The target is a spore coat protein U domain-containing protein from Mycenaceae.

Target sequence: MSKLTALTVAFVAALFGNAAAQSCPDASRFGSVSISPSTLSPGETYTVSADLTCAVQLGYTPTYLDYYIVGSASHTISGPILVARHTYDSSTNPPADTFTAVLPDWYYFTDATYSFQMVDSFAQDGPSGDPVITSGSISIPMNITGF

Starting binder sequence: GEYEAEYEQDGDSYIFRFENDDNFVQIEIFFGDDQDWVQAVVYSDDDDDNRFMLDSIEDDKAIVRVFLPDGTIFEAFVNKKDKEAEIQIFDPDR

Backbone model:
């Protein structure tokens, strides 16, 4: 355990770098996302609204934003449906990513729970100074009907 | 390669670490009051690969999968109500 434990402690400390005292709680570290409407059937259009204000303020500015619909049942993940892949537009003010999507006709299951997931990806310096890829995600409930 | 694995709970975070000679992967699952998140850190010398993460989080349960470009998959599962934490590594070279 000595080698892994020592590396683990150093990595954890480096990854939990001090954020400035802000109005952004740590729960908002990767921003927030909403969809409207959040109950959809295949063929319906919905709006995705990502608020990246807290991600930027807390030092987790994304390079990429990937959006998925993910189903889960029991101890499994099903899908994903790739909704969109975006390069984050740092010129947005306030920091945001907003777009429309259409729920596709697909093989949805009545016994699955569906979530809309946003994944922020960015590079950070590792302990040796070499870049490492880190990803942070948030998921929100999505109700799929009429399939 | 064989991975050494470690698990720790730090307050509302469940942290899983995996390491071998070539790679380090950390998955942190955070259960907040208003919003949950997952963070995956992958230690690699290549910035332009196709690694990604998928997760599903319910009130008390989370499952996370991190995919490396070489086909290795790291899976972490937490059920905080039943105080369960599990890990799995799917190595394509086995």
């Amino acid at each position: 355990m000595s080698k892994l434990t020592a590396l683990t402690v150093a990595f954890v400390a480096a990854l939990f770098g001090n954020a400035a005292a802000q109005s952004c709680p740590d729960a908002s570290r990767f921003g927030s996302v909403s969809i409207s409407p959040s109950t959809l059937s295949p063929g319906e259009t919905y709006t995705v609204s990502a608020d990246l204000t807290c991600a930027v303020q807390l030092g987790y500015t994304p390079t990429y934003l990937d959006y998925y619909i993910v189903g889960s049942a029991s101890h499994t993940i099903s899908g994903p449906i790739l909704v969109a892949r975006h390069t984050y537009d740092s010129s947005t003010n306030p920091p945001a990513d907003t777009f429309t999507a259409v729920l596709p006709d697909w093989y949805y299951f009545t016994d699955a729970t569906y979530s809309f997931q946003m994944v922020d990806s960015f590079a950070q310096d590792g302990p040796s100074g070499d870049p490492v890829i880190t990803s942070g995600s948030i998921s929100i409930p999505m109700n799929i009907t009429g399939f | 390669g064989e991975y050494e694995a470690e698990y720790e709970q730090d307050g509302d975070s469940y942290i899983f670490r995996f390491e071998n000679d070539d790679n380090f992967v950390q998955i942190e699952i955070f259960f907040g009051d208003d919003q949950d998140w997952v963070q995956a850190v992958v230690y690699s010398d290549d910035d332009d690969d196709n690694r990604f993460m998928l997760d599903s989080i319910e009130d008390d349960k989370a499952i996370v999968r991190v995919f490396l470009p070489d086909g290795t998959i790291f899976e972490a599962f937490v059920n905080k109500k039943d105080k369960e934490a599990e890990i799995q590594i799917f190595d394509p070279d086995r």

All structures and binding changes here are computed, judged by how a predictive model scores the interface rather than by experiment.

## Mutant 1

Q: What do A40V, in the binder's strand 4, and D49I, in a loop, do to the starting design?

A: Predicted affinity holds about level, so the start remains the reference. V40 keeps alanine's backbone pairing with target S135 and adds a backbone hydrogen bond to target T134. Neither version of binder residue 49 steadily contacts the target.

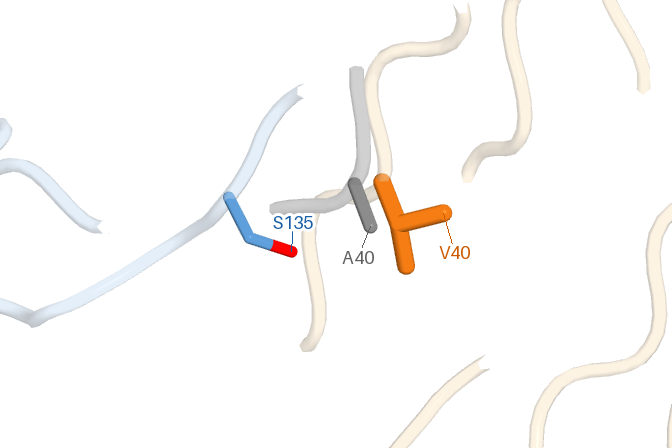
A40V beside target S135, with the old side chain gray, the new one orange and target residues blue. Throughout, dashed lines are the polar contacts of just the one model drawn; the description keeps to bonds found in a majority of the models.

## Mutant 2

Q: How does the binder fare with F24R in strand 3 and V41F in strand 4?

A: It is far inferior by the score, and cannot be placed reliably on the target. Originally F24 has no steady contact, while V41 grazes target F11, V132, I133 and T134. Arginine may disturb the fold, or phenylalanine may crowd the interface.

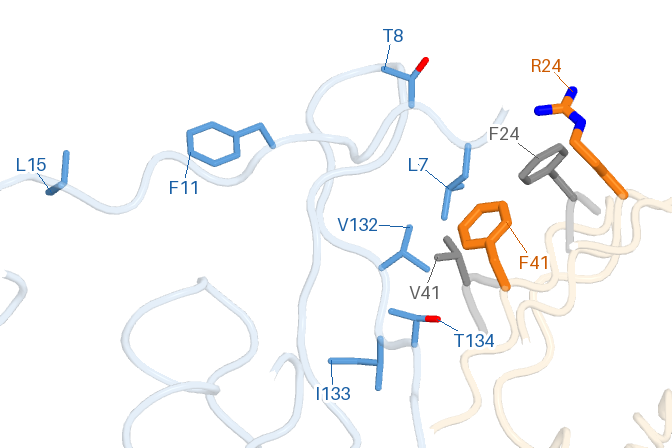
V41F and F24R with target L7, T8, F11, L15 and V132 to T134.

## Mutant 3

Q: What does A40V do alone?

A: The score hardly moves, and the reference stays. Pairing with target S135 again persists, and the extra backbone bond to target T134 brings no evident benefit.

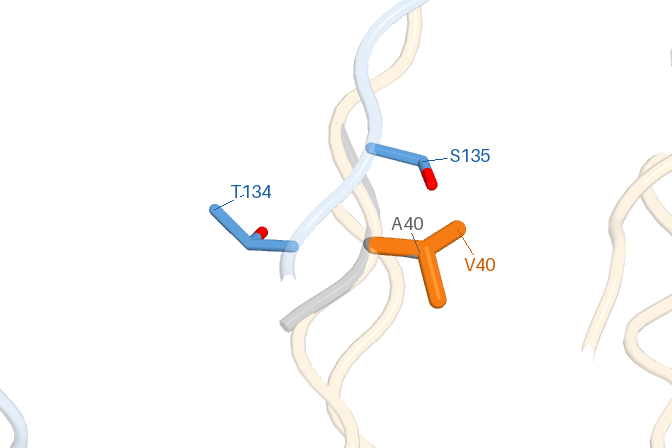
A40V with target T134 and S135.

## Mutant 4

Q: What follows from D55L in strand 5 together with I63H in strand 6?

A: Predicted affinity falls steeply, leaving the binding arrangement uncertain. In the reference, D55 hydrogen-bonds to target Q117, S137 and S139, and I63 rests against target I77. Leucine's side chain cannot hydrogen-bond, and histidine is a more polar partner for I77, so either mutation could be responsible.

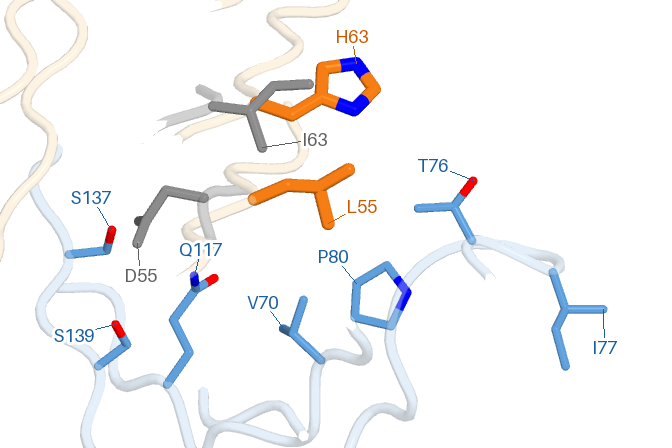
D55L and I63H among target residues including I77, Q117, S137 and S139.

## Mutant 5

Q: How does F24D, in strand 3, compare with the reference?

A: It is far inferior by the score, with no dependable model of the complex. Since F24 lacks a steady target contact, the cause may be indirect. Both mutants with a charge here fare badly, suggesting that the hydrophobic ring supports the binder's fold.

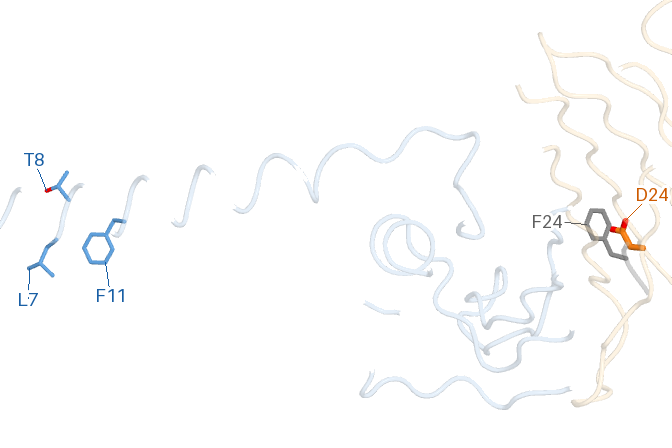
F24D with target L7, T8 and F11.

## Mutant 6

Q: What is the effect of V38S in strand 4?

A: Predicted affinity drops sharply, and the binder's placement becomes unclear. V38 pairs with target S137 through the backbone, which serine could also do. Valine's branched, nonpolar side chain favors strands, however, and may hold that backbone in position.

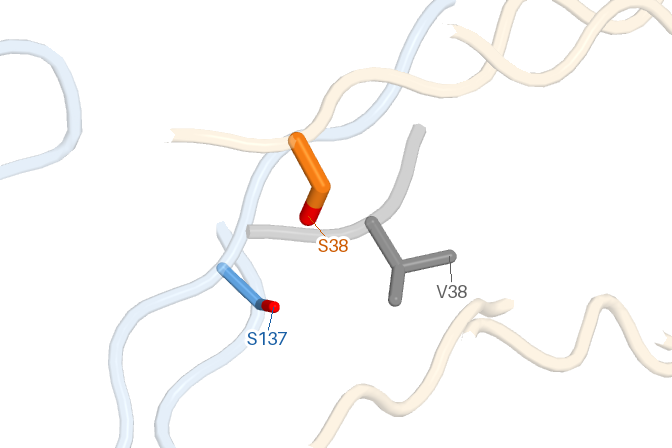
V38S beside target S137.

## Mutant 7

Q: Where does R17W, in strand 2, leave the design?

A: It is superior by the score and becomes the reference. Neither arginine nor tryptophan touches the target consistently, so the contacts do not explain why an aromatic ring outdoes a positive charge here.

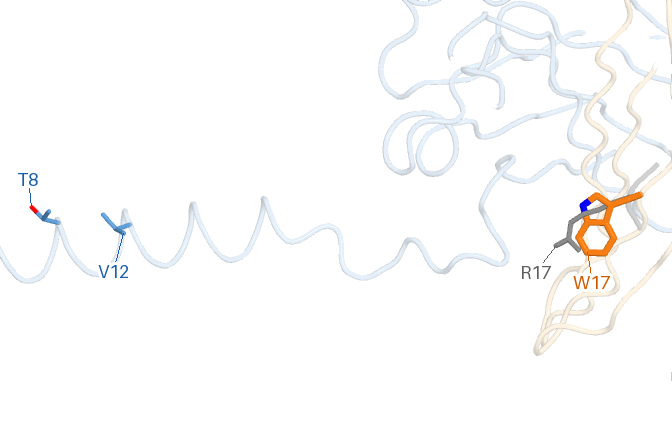
R17W with target T8 and V12.

## Mutant 8

Q: With W17 in place, what does L54I in strand 5 do?

A: Predicted affinity is essentially unchanged, and the mutation is not kept. L54 lies against target P80, while I54 meets both I77 and P80. Elsewhere, binder D49 gains contact with target I133. This nonpolar patch around P80 seems to accept either isomer.

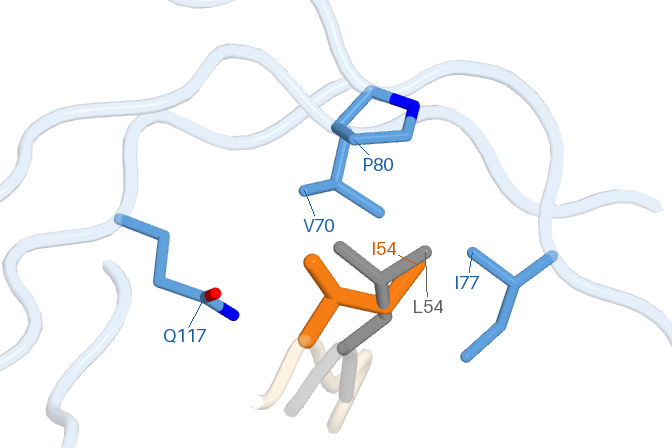
L54I with target V70, I77, P80 and Q117.

## Mutant 9

Q: How do A40V and D49I fare on the reference carrying W17?

A: Predicted affinity rises, and both mutations join the reference. Binder residue 40 pairs with target S135 as before, and residue 49 still has no lasting contact, so the contacts leave the gain unexplained. Neither mutation is tested alone on this reference. The same pair is neutral in mutant 1, which suggests that its effect depends on the surrounding sequence.

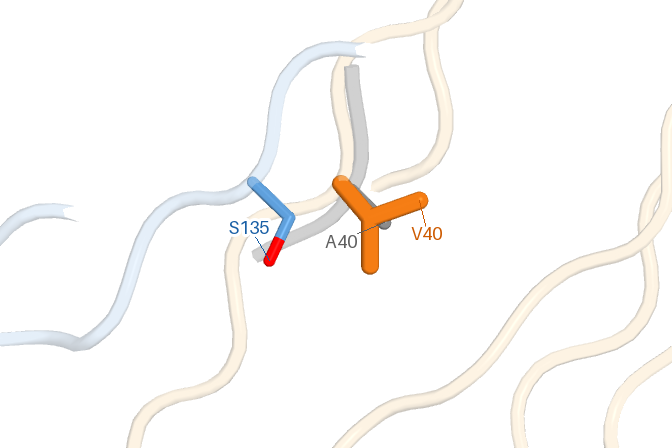
A40V next to target S135.

## Mutant 10

Q: What happens with R65G in strand 6?

A: By the score, the mutant is far inferior. Both residues merely brush target I77, and binder D55 even gains a hydrogen bond to target S139. The contacts do not account for the loss, though flexible glycine may destabilize the strand.

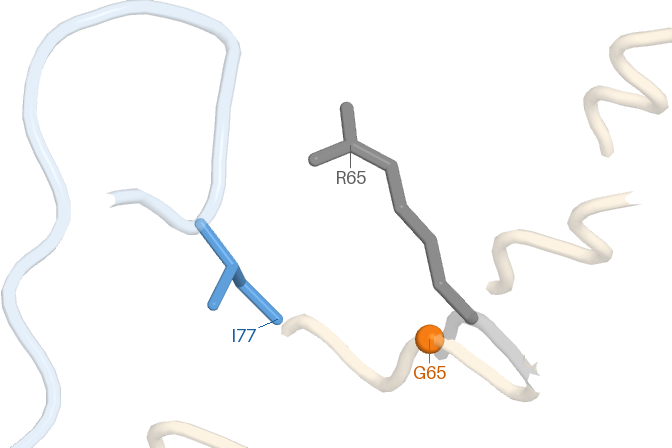
R65G near target I77.

## Mutant 11

Q: How does the design respond to W37A in strand 4?

A: Predicted affinity falls. W37 hydrogen-bonds to the backbone of target D26 and covers target A27, R29 and F30, whereas alanine reaches only A27. The binder shifts, bringing its own F30 against target D26 and R29 and letting Q35 bond to the backbone of target V33. These contacts apparently cannot replace the large indole ring.

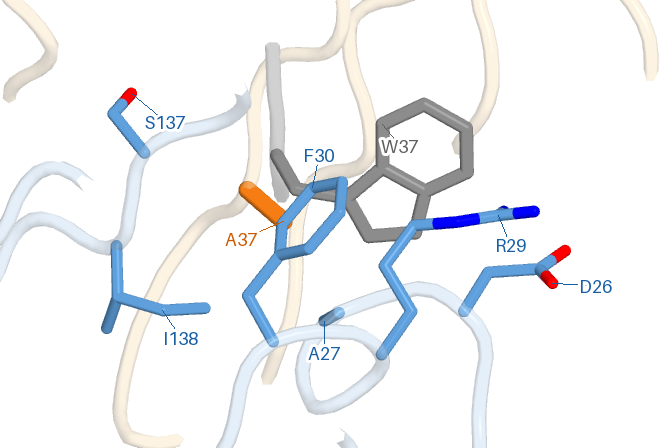
W37A with target D26, A27, R29, F30, S137 and I138.

## Mutant 12

Q: What comes of R51F, in the loop before strand 5?

A: The mutant is superior by the score and takes over as the reference. R51 has no regular target partner, but F51 settles against target I133 and S135, where the ring plausibly buries nonpolar surface. Binder M53 also gains contact with target S137, and binder E58 a hydrogen bond to target S72.

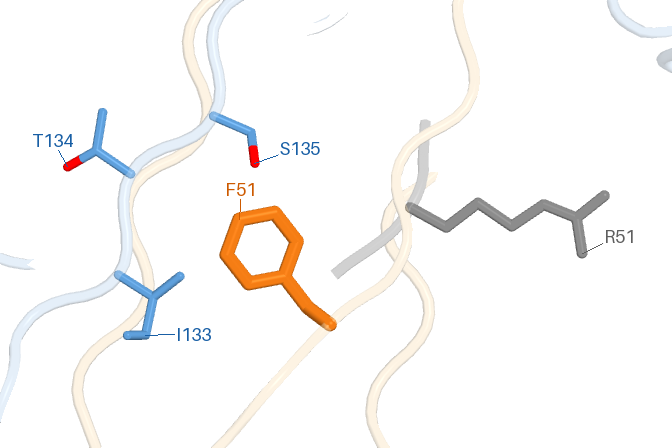
R51F with target I133, T134 and S135, the old binder overlaid on the new pose.

## Mutant 13

Q: What results from combining F30N in strand 3 with V38M in strand 4?

A: Predicted affinity falls a long way, and no trustworthy complex emerges. In the reference, binder F30 touches target A27 and V38 pairs with target S137. Asparagine gives up the ring and methionine the branching, but their effects cannot be separated here.

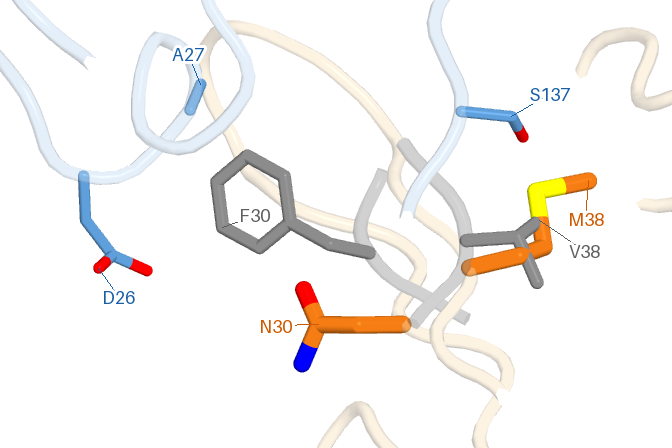
V38M and F30N with target D26, A27 and S137.

## Mutant 14

Q: How do F52P and S56E, both in strand 5, affect the design?

A: The result is inferior by the score. Proline loses F52's contact with target Y68, and E56 only leans on target S72, where serine makes a hydrogen bond. Either loss could matter, as could proline's tendency to disrupt strands.

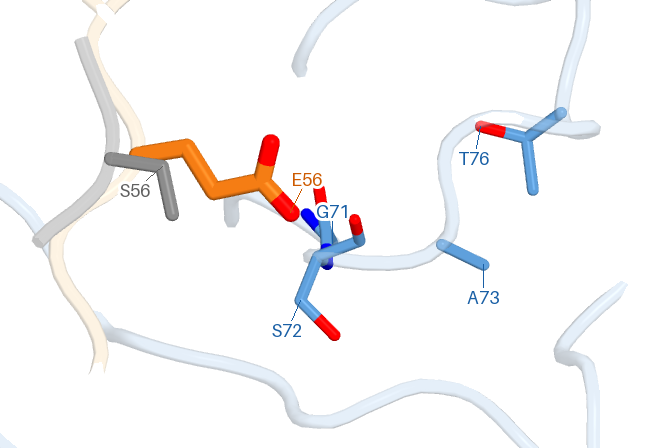
S56E with target G71, S72, A73 and T76.

## Mutant 15

Q: What does V38Q do in strand 4?

A: Predicted affinity falls heavily. Glutamine keeps the backbone pairing with target S137 and adds both a hydrogen bond and packing there. Yet binder Q35 and W37 lose their bonds to the backbones of target G31 and D26, respectively, and binder Q39 leaves target T134. A bond gained between binder D55 and target S139 does not compensate. As with serine, replacing the branched, nonpolar valine probably unsettles the strand.

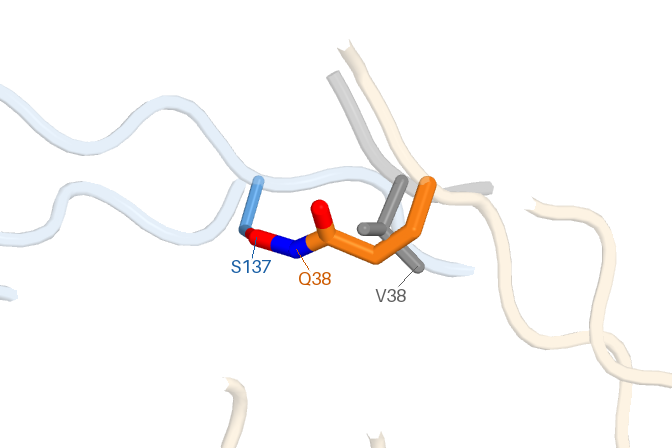
V38Q next to target S137.

## What the target wants

The best design is mutant 12, which carries R17W, A40V, D49I and R51F and is far superior to the start by the score.

Its sequence: GEYEAEYEQDGDSYIFWFENDDNFVQIEIFFGDDQDWVQVVVYSDDDDINFFMLDSIEDDKAIVRVFLPDGTIFEAFVNKKDKEAEIQIFDPDR

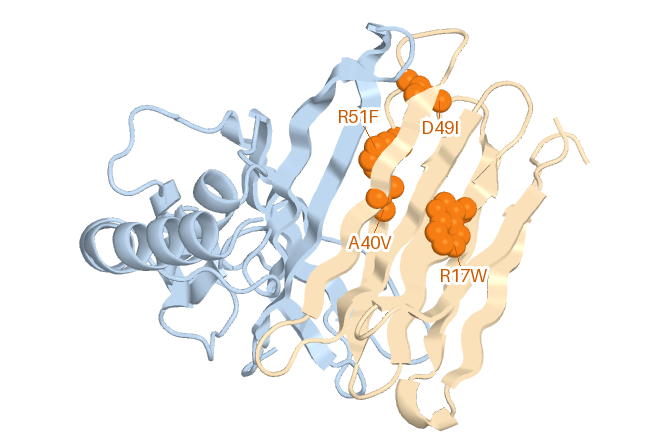
The final complex, with the target pale blue, the binder pale orange and side chains that differ from the start as orange spheres.

The predictions favor a binder that extends the target's sheet, with V38, V40 and V42 pairing through the backbone with target S137, S135 and I133. Position 38 appears to need a compact, branched, nonpolar side chain, while position 40 accepts alanine or valine.

Around that strand, they favor aromatic and aliphatic groups: W37 on the target loop from D26 to F30, F51 on target I133 and S135, F52 on target Y68, and leucine or isoleucine at 54 by target P80. Polar D55, S56 and E58 supply hydrogen bonds, the first to target Q117 and S137 and the others to target S72. The mutational evidence for binder positions 52, 55 and 56 comes only from double mutants.

The predictions also favor binder W17, F24 and R65, and the V40 and I49 pair alongside W17, for reasons the contacts do not reveal. They argue against a charge at 24, a polar residue at 38, a small one at 37 and glycine at 65, and against gaining contacts at one position at the expense of its neighbors.